Our target is a transglycosylase SLT domain-containing protein from Helicobacter: MQQYLSIFLFFLPLEIFANQISLDIANALKKASLQSGIDKKMLYTLAKIESEFNPHIIAFVSKEKFNIAKEAKKKIHIKNIPYKNKYIVQIRTDKENLKHIASQLIKQGFSVDMGLMQINSSNVSEKELNHIFELDYNLAKSTSILKFCIKQKNHSKNP

We start from a minibinder of 63 residues: MYFFFFLFKKLKENGISFDELYKEIVDANPSETVKIVIEFLKKHNLDNSDDFERFIPRLIRLQ

The two are predicted to dock like this:
Amino acid sequence: MQQYLSIFLFFLPLEIFANQISLDIANALKKASLQSGIDKKMLYTLAKIESEFNPHIIAFVSKEKFNIAKEAKKKIHIKNIPYKNKYIVQIRTDKENLKHIASQLIKQGFSVDMGLMQINSSNVSEKELNHIFELDYNLAKSTSILKFCIKQKNHSKNP
Amino acid sequence: MYFFFFLFKKLKENGISFDELYKEIVDANPSETVKIVIEFLKKHNLDNSDDFERFIPRLIRLQ
């Protein structure tokens, strides 16, 4: 009995930290669902698949490994995942660094997926880069894109 | 986000409710979500090559 209590208490603090981050996201998902009419379970599933609930991430495909030597002191985490003859690059850092890095990558011609719902740069204007990593903005943008695509499917007479 | 449309299209075409997928992932560790989605697609024969290949890079990022 005492051993099980000790093990249970050890895991509780880790779960609490994860739940706190999820609480902010859970509230943003509820708000986005209410405002868009899209089922909250759909938005939850999409956020979980797209970013594992990480709002401060970008991803893009590169022929070469991506490195930022000077940016290492700014707690920028870069993951280069080999895939075929390319790399899937993930960059995780704070919102201000992400805005700068994403802007530079887009100017260089990369197709960049951004934030909680991994919104592609083809749907994001330069001005929107200032806001795209904010939970409510990212979700509002993603629900707008979702509703547009659902509307087009409903107006199609046959598949 | 384009993966999302692929997923919903395939579920609808095969008469599979979205709730079925949600039940498998809702309590899963976020790091396991992509694996569960891939296994779900394979179980229902929804992982055929042309459309699935375009979304593999996005799915691998969560490994």

The site has a hydrophobic helical face, including target M42, L46, I49 and L146, a polar stretch around E50 and E52, and strands carrying Y83, I88 and Q90. Every structure and effect on binding here comes from computation, with nothing measured at the bench. Substitutions are always in the binder, and the partners they touch belong to the target.

We begin with P30K/I60L. Binder loop residue P30 rests against target K48 and E52, and I60, in helix 4, against Y83 and I88. The pair is predicted to be severely damaging. No reliable pose emerges, so contacts cannot tell us why.

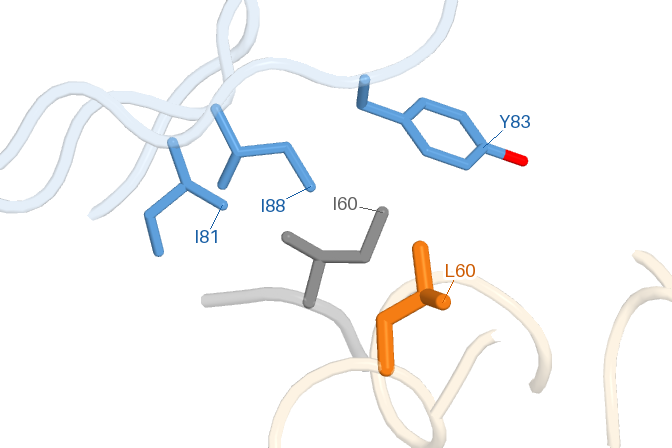
I60L, with the old side chain gray, the new one orange, and target I81, Y83 and I88 blue. In every panel, a dashed line is a polar contact in that particular model; the discussion ignores those that don't recur across predictions.

Now take F5Y/L62I. F5, in helix 1, lies on target I145, L146 and C149, while L62, in helix 4, meets I49, S51 and E52. This is predicted to be tolerated, without a gain, so we keep the starting design. Y5 retains only C149 and I62 only E52, suggesting that the other contacts are dispensable.

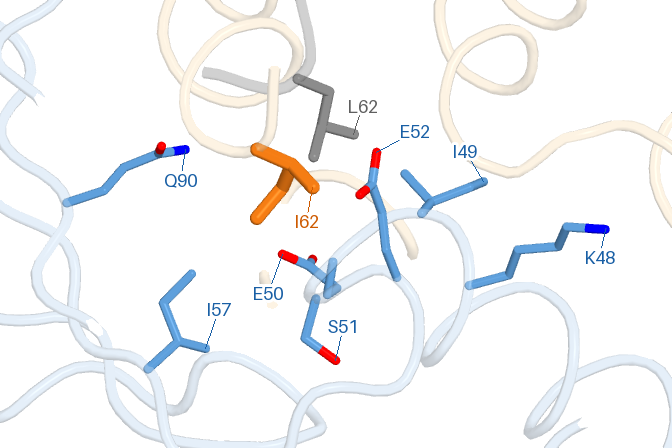
L62I beside target I49, S51 and E52.

F4W/R58V changes a helix 1 ring touching target M42, L46 and L146, and a helix 4 arginine paired with D113. The modelled interaction gets weaker. The binder shifts, W4 settles on L46 and I49, and the salt bridge disappears. Either added bulk or lost charge could be responsible.

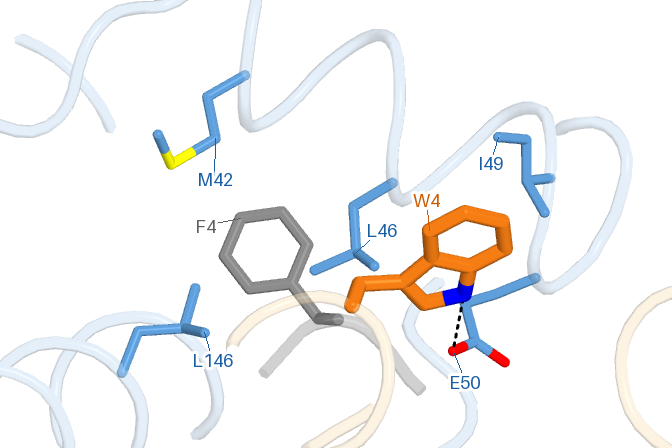
F4W among target M42, L46, I49 and L146.

F4R/F5Y replaces both of those helix 1 rings on the hydrophobic face. The modelled interaction is essentially unchanged, and the starting design stays. Y5 again touches C149, while R4 hydrogen-bonds to the target backbone at M117 and Q118, perhaps offsetting the lost packing.

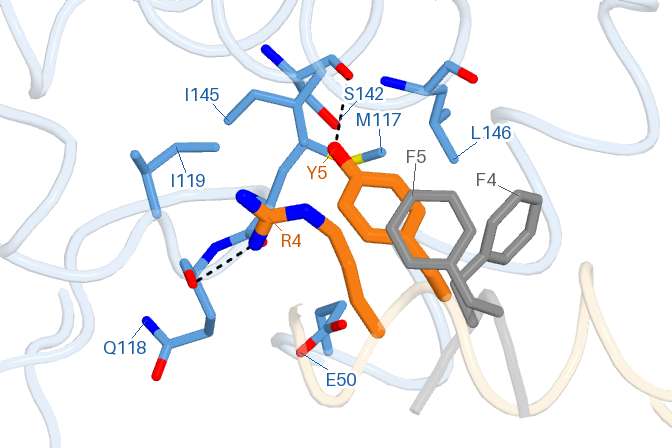
F4R/F5Y with target M117, Q118, I145 and L146.

In S31G/R58H, we change a loop serine that grazes target E52, and again the arginine paired with D113. This is predicted to be advantageous and becomes the running best. Neither new residue makes much contact, but binder R61 takes over the D113 salt bridge and binder T33 hydrogen-bonds to E52. The benefit may be indirect.

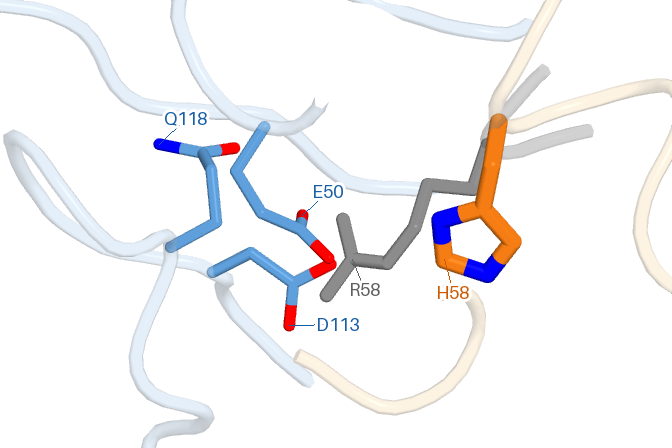
R58H near target E50, D113 and Q118.

On that background comes Y2K/K23D/R61H. Y2, in helix 1, touches target N120 and S122, while K23, in helix 2, has no stable partner. R61, in helix 4, pairs with E50 and D113 and also meets A59, Q90 and Q118. The modelled interaction gets stronger, and all three carry forward. K2 keeps N120, while H61 nestles against A59, I88 and Q90, hydrogen-bonding to Q90 and, through its backbone, K79. Binder H58 now bonds to D113. A compact polar ring may suit these strands, though its contribution is not isolated.

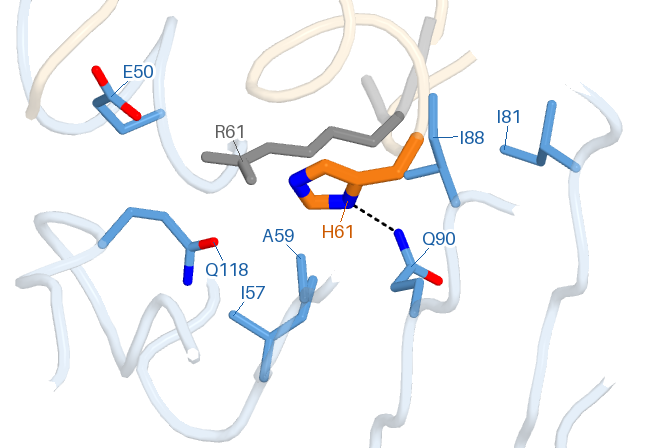
R61H with target A59, I88 and Q90.

Consider K9E/P30K. K9, in helix 1, only brushes target K153, and P30 now only brushes E52. The candidate is predicted to be damaging, even though E9 gains a salt bridge to K153. K30 adds no contact. Both candidates containing P30K have lost ground, so proline may help shape the loop.

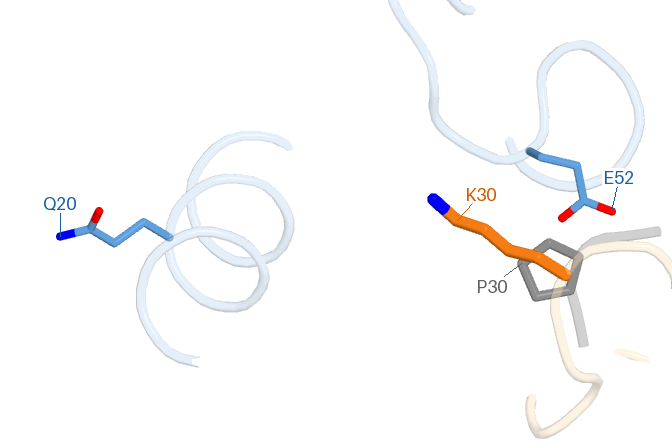
P30K with target Q20 and E52.

F18L/P57K alters F18, in helix 2, which covers target M42 and T45, and P57, in helix 4, which sits against Y83 and I88. Here the modelled interaction weakens. L18 reaches only M42, and K57 hardly engages the strands. Reduced packing at either place could explain it.

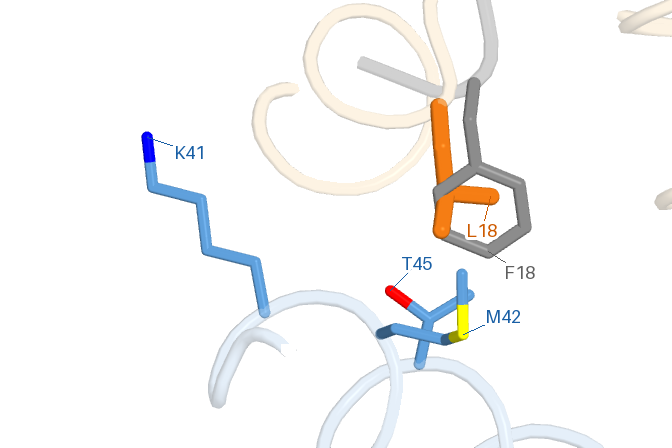
F18L beside target K41, M42 and T45.

P57V/H58N changes the same proline, along with the histidine bonded to target D113. The prediction is strongly damaging. V57 still contacts Y83 and I88, but N58 has no lasting partner, and binder I56 loses Y83. The missing hydrogen bond or altered helix geometry may be the cost.

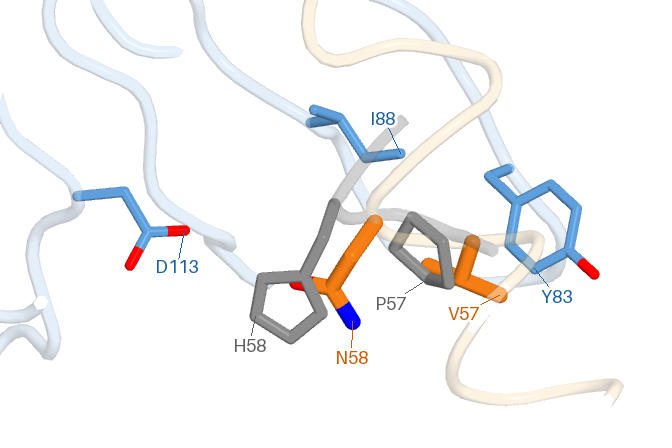
P57V/H58N with target Y83, I88 and D113.

What about M1Y/F5I/A28Q? The binder's N-terminal M1 tucks among target L46, M117, S142 and I145. F5 covers I145, L146 and C149, and loop residue A28 bonds through its backbone to K48. The modelled interaction gets much weaker. Q28 keeps its bond, I5 retains only C149, and Y1 actually adds contacts. Similar losses at position 5 were tolerated earlier, so the contacts leave this unexplained.

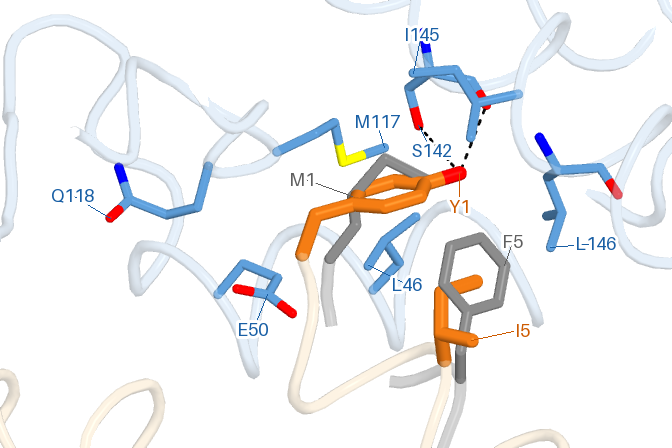
M1Y/F5I among target L46, M117, S142 and I145.

With F6W/V26S, we change F6, in helix 1, which has no regular partner, and V26, in helix 2, which packs against and bonds to target Y44. The pair is predicted to be advantageous, giving a new running best. W6 stays off the interface and S26 only skims it, yet binder M1 gains I119 and a backbone bond to M117. The binder may simply seat better overall.

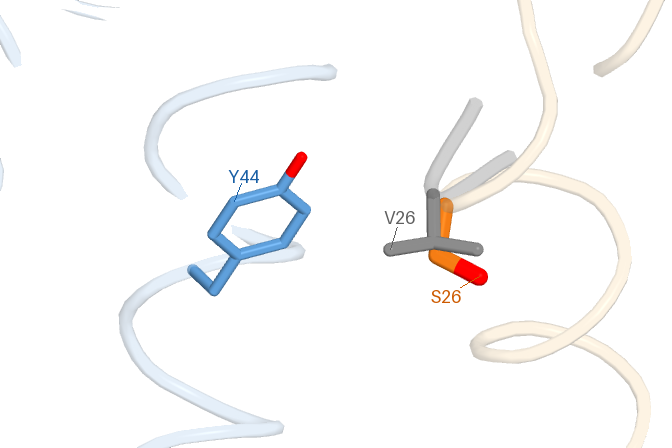
V26S beside target Y44.

M1Y/S26V revisits that enclosed methionine and the serine skimming target Y44 and K48. It is predicted to be highly damaging. V26 recovers Y44, but Y1 touches only S142 and I145, losing the backbone bonds to E50, M117 and Q118. Both M1Y candidates fare badly, hinting that flexible methionine fits better than a rigid ring, though neither tests it alone.

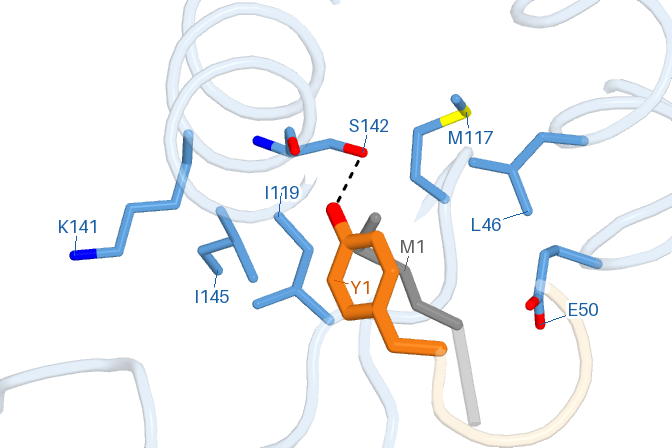
M1Y with target E50, M117, S142 and I145.

In D19E/L62V, D19 of helix 2 lightly touches target K41, while L62 leans on S51 and E52. The modelled interaction comes out weaker. E19 forms a salt bridge with K41 but also approaches the negative D39, and V62 moves to E50 and S51. Repulsion or the shorter side chain at 62 might outweigh the new bridge.

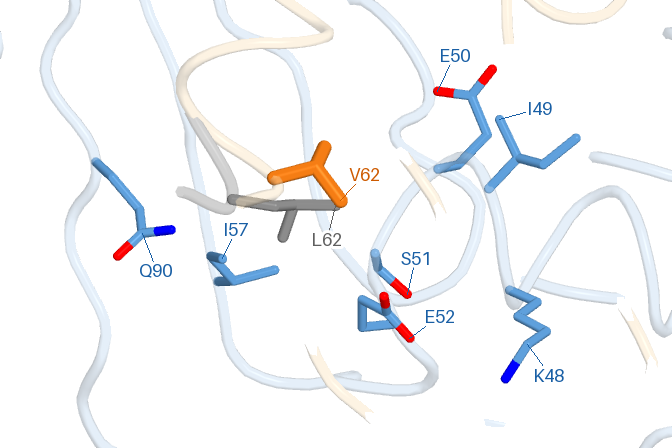
L62V near target E50, S51 and E52.

I25D/T33Y involves I25, in helix 2, lying across target T45, K48 and I49, and T33, in helix 3, which touches K48 and hydrogen-bonds to E52. We get a far weaker modelled interaction. The pose shifts, D25 disengages, and Y33 lands on K41 and Y44. A charge in a hydrophobic contact and a large ring in a small polar position are both plausible causes.

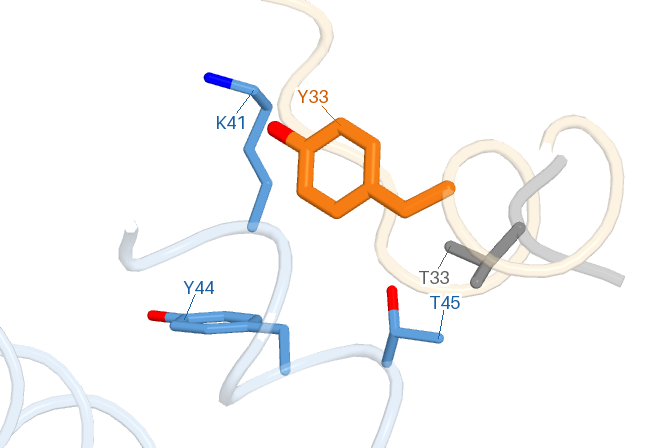
T33Y with target K41, Y44 and T45, the old binder overlaid on the new pose.

Turn to G31N/E53F. The backbone of binder G31 bonds to target E52, while E53, in helix 4, hydrogen-bonds to Y83 and pairs with K84. This is predicted to be very damaging. N31 loses the loop contact and F53 merely grazes Y83, so lost polar interactions at either site may be responsible.

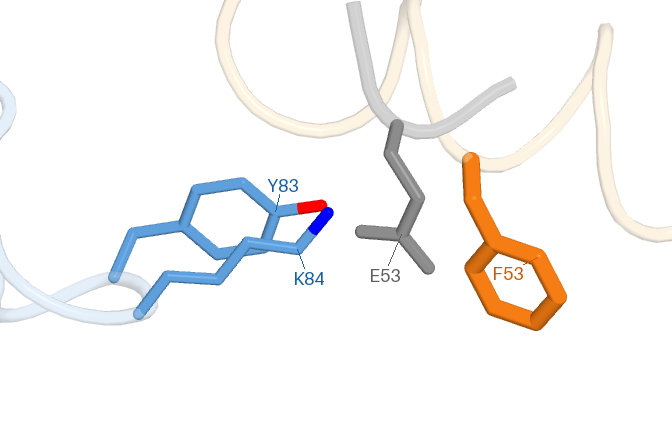
E53F beside target Y83 and K84.

F5L/I36V changes the ring on target I145, L146 and C149, plus a helix 3 residue with no consistent partner. The modelled interaction strengthens, and both substitutions are kept. L5 touches only C149 and V36 stays off the interface, but binder F4 gains packing against E50 and L146, and binder H58 trades D113 for the backbone of I49. Smaller side chains may let their neighbours settle, though we cannot separate the two effects.

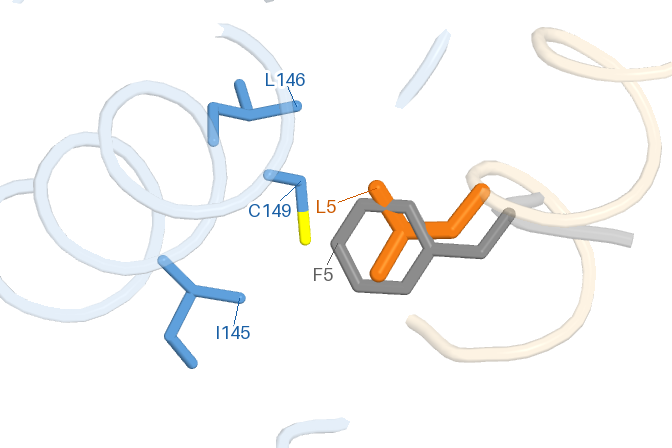
F5L with target I145, L146 and C149.

That candidate is the overall best, carrying Y2K/F5L/F6W/K23D/V26S/S31G/I36V/R58H/R61H, with a modelled interaction far stronger than at the start: MKFFLWLFKKLKENGISFDELYDEISDANPGETVKVVIEFLKKHNLDNSDDFERFIPHLIHLQ

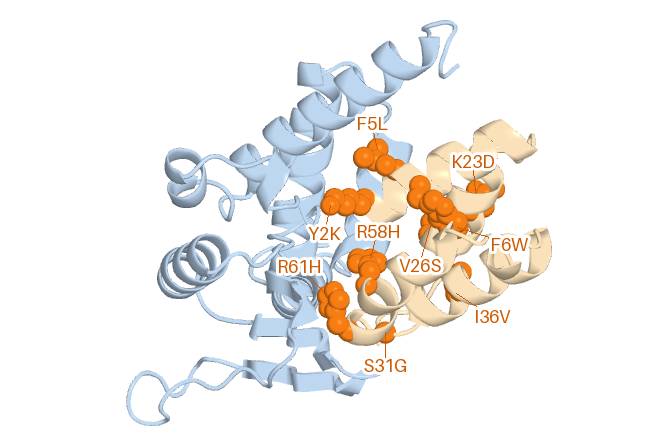
The final complex, with the target pale blue, the binder pale orange, and side chains changed from the start as orange spheres.

So what does this target want? On its helical face, the predictions favor hydrophobic packing from binder M1, F4, F18 and I25, with the backbone of M1 bonded to target E50, M117 and Q118. There is some latitude, since position 4 can accept arginine and position 5 needs no ring. Around target E52, they favor a binder with proline at 30, glycine at 31 and a small hydrogen-bonding threonine at 33.

Along the strands, they favor nonpolar binder I56, P57 and I60 against target Y83, an acid at 53 for target K84, and histidine at 61 for target Q90. Another histidine, at 58, offers hydrogen bonds near target E50.

They disfavor tyrosine at binder positions 1 and 33, an acid at 25, lysine at 30 and 57, and phenylalanine at 53. Each of those warnings comes from substitutions made in combination, so treat it as an inference to test.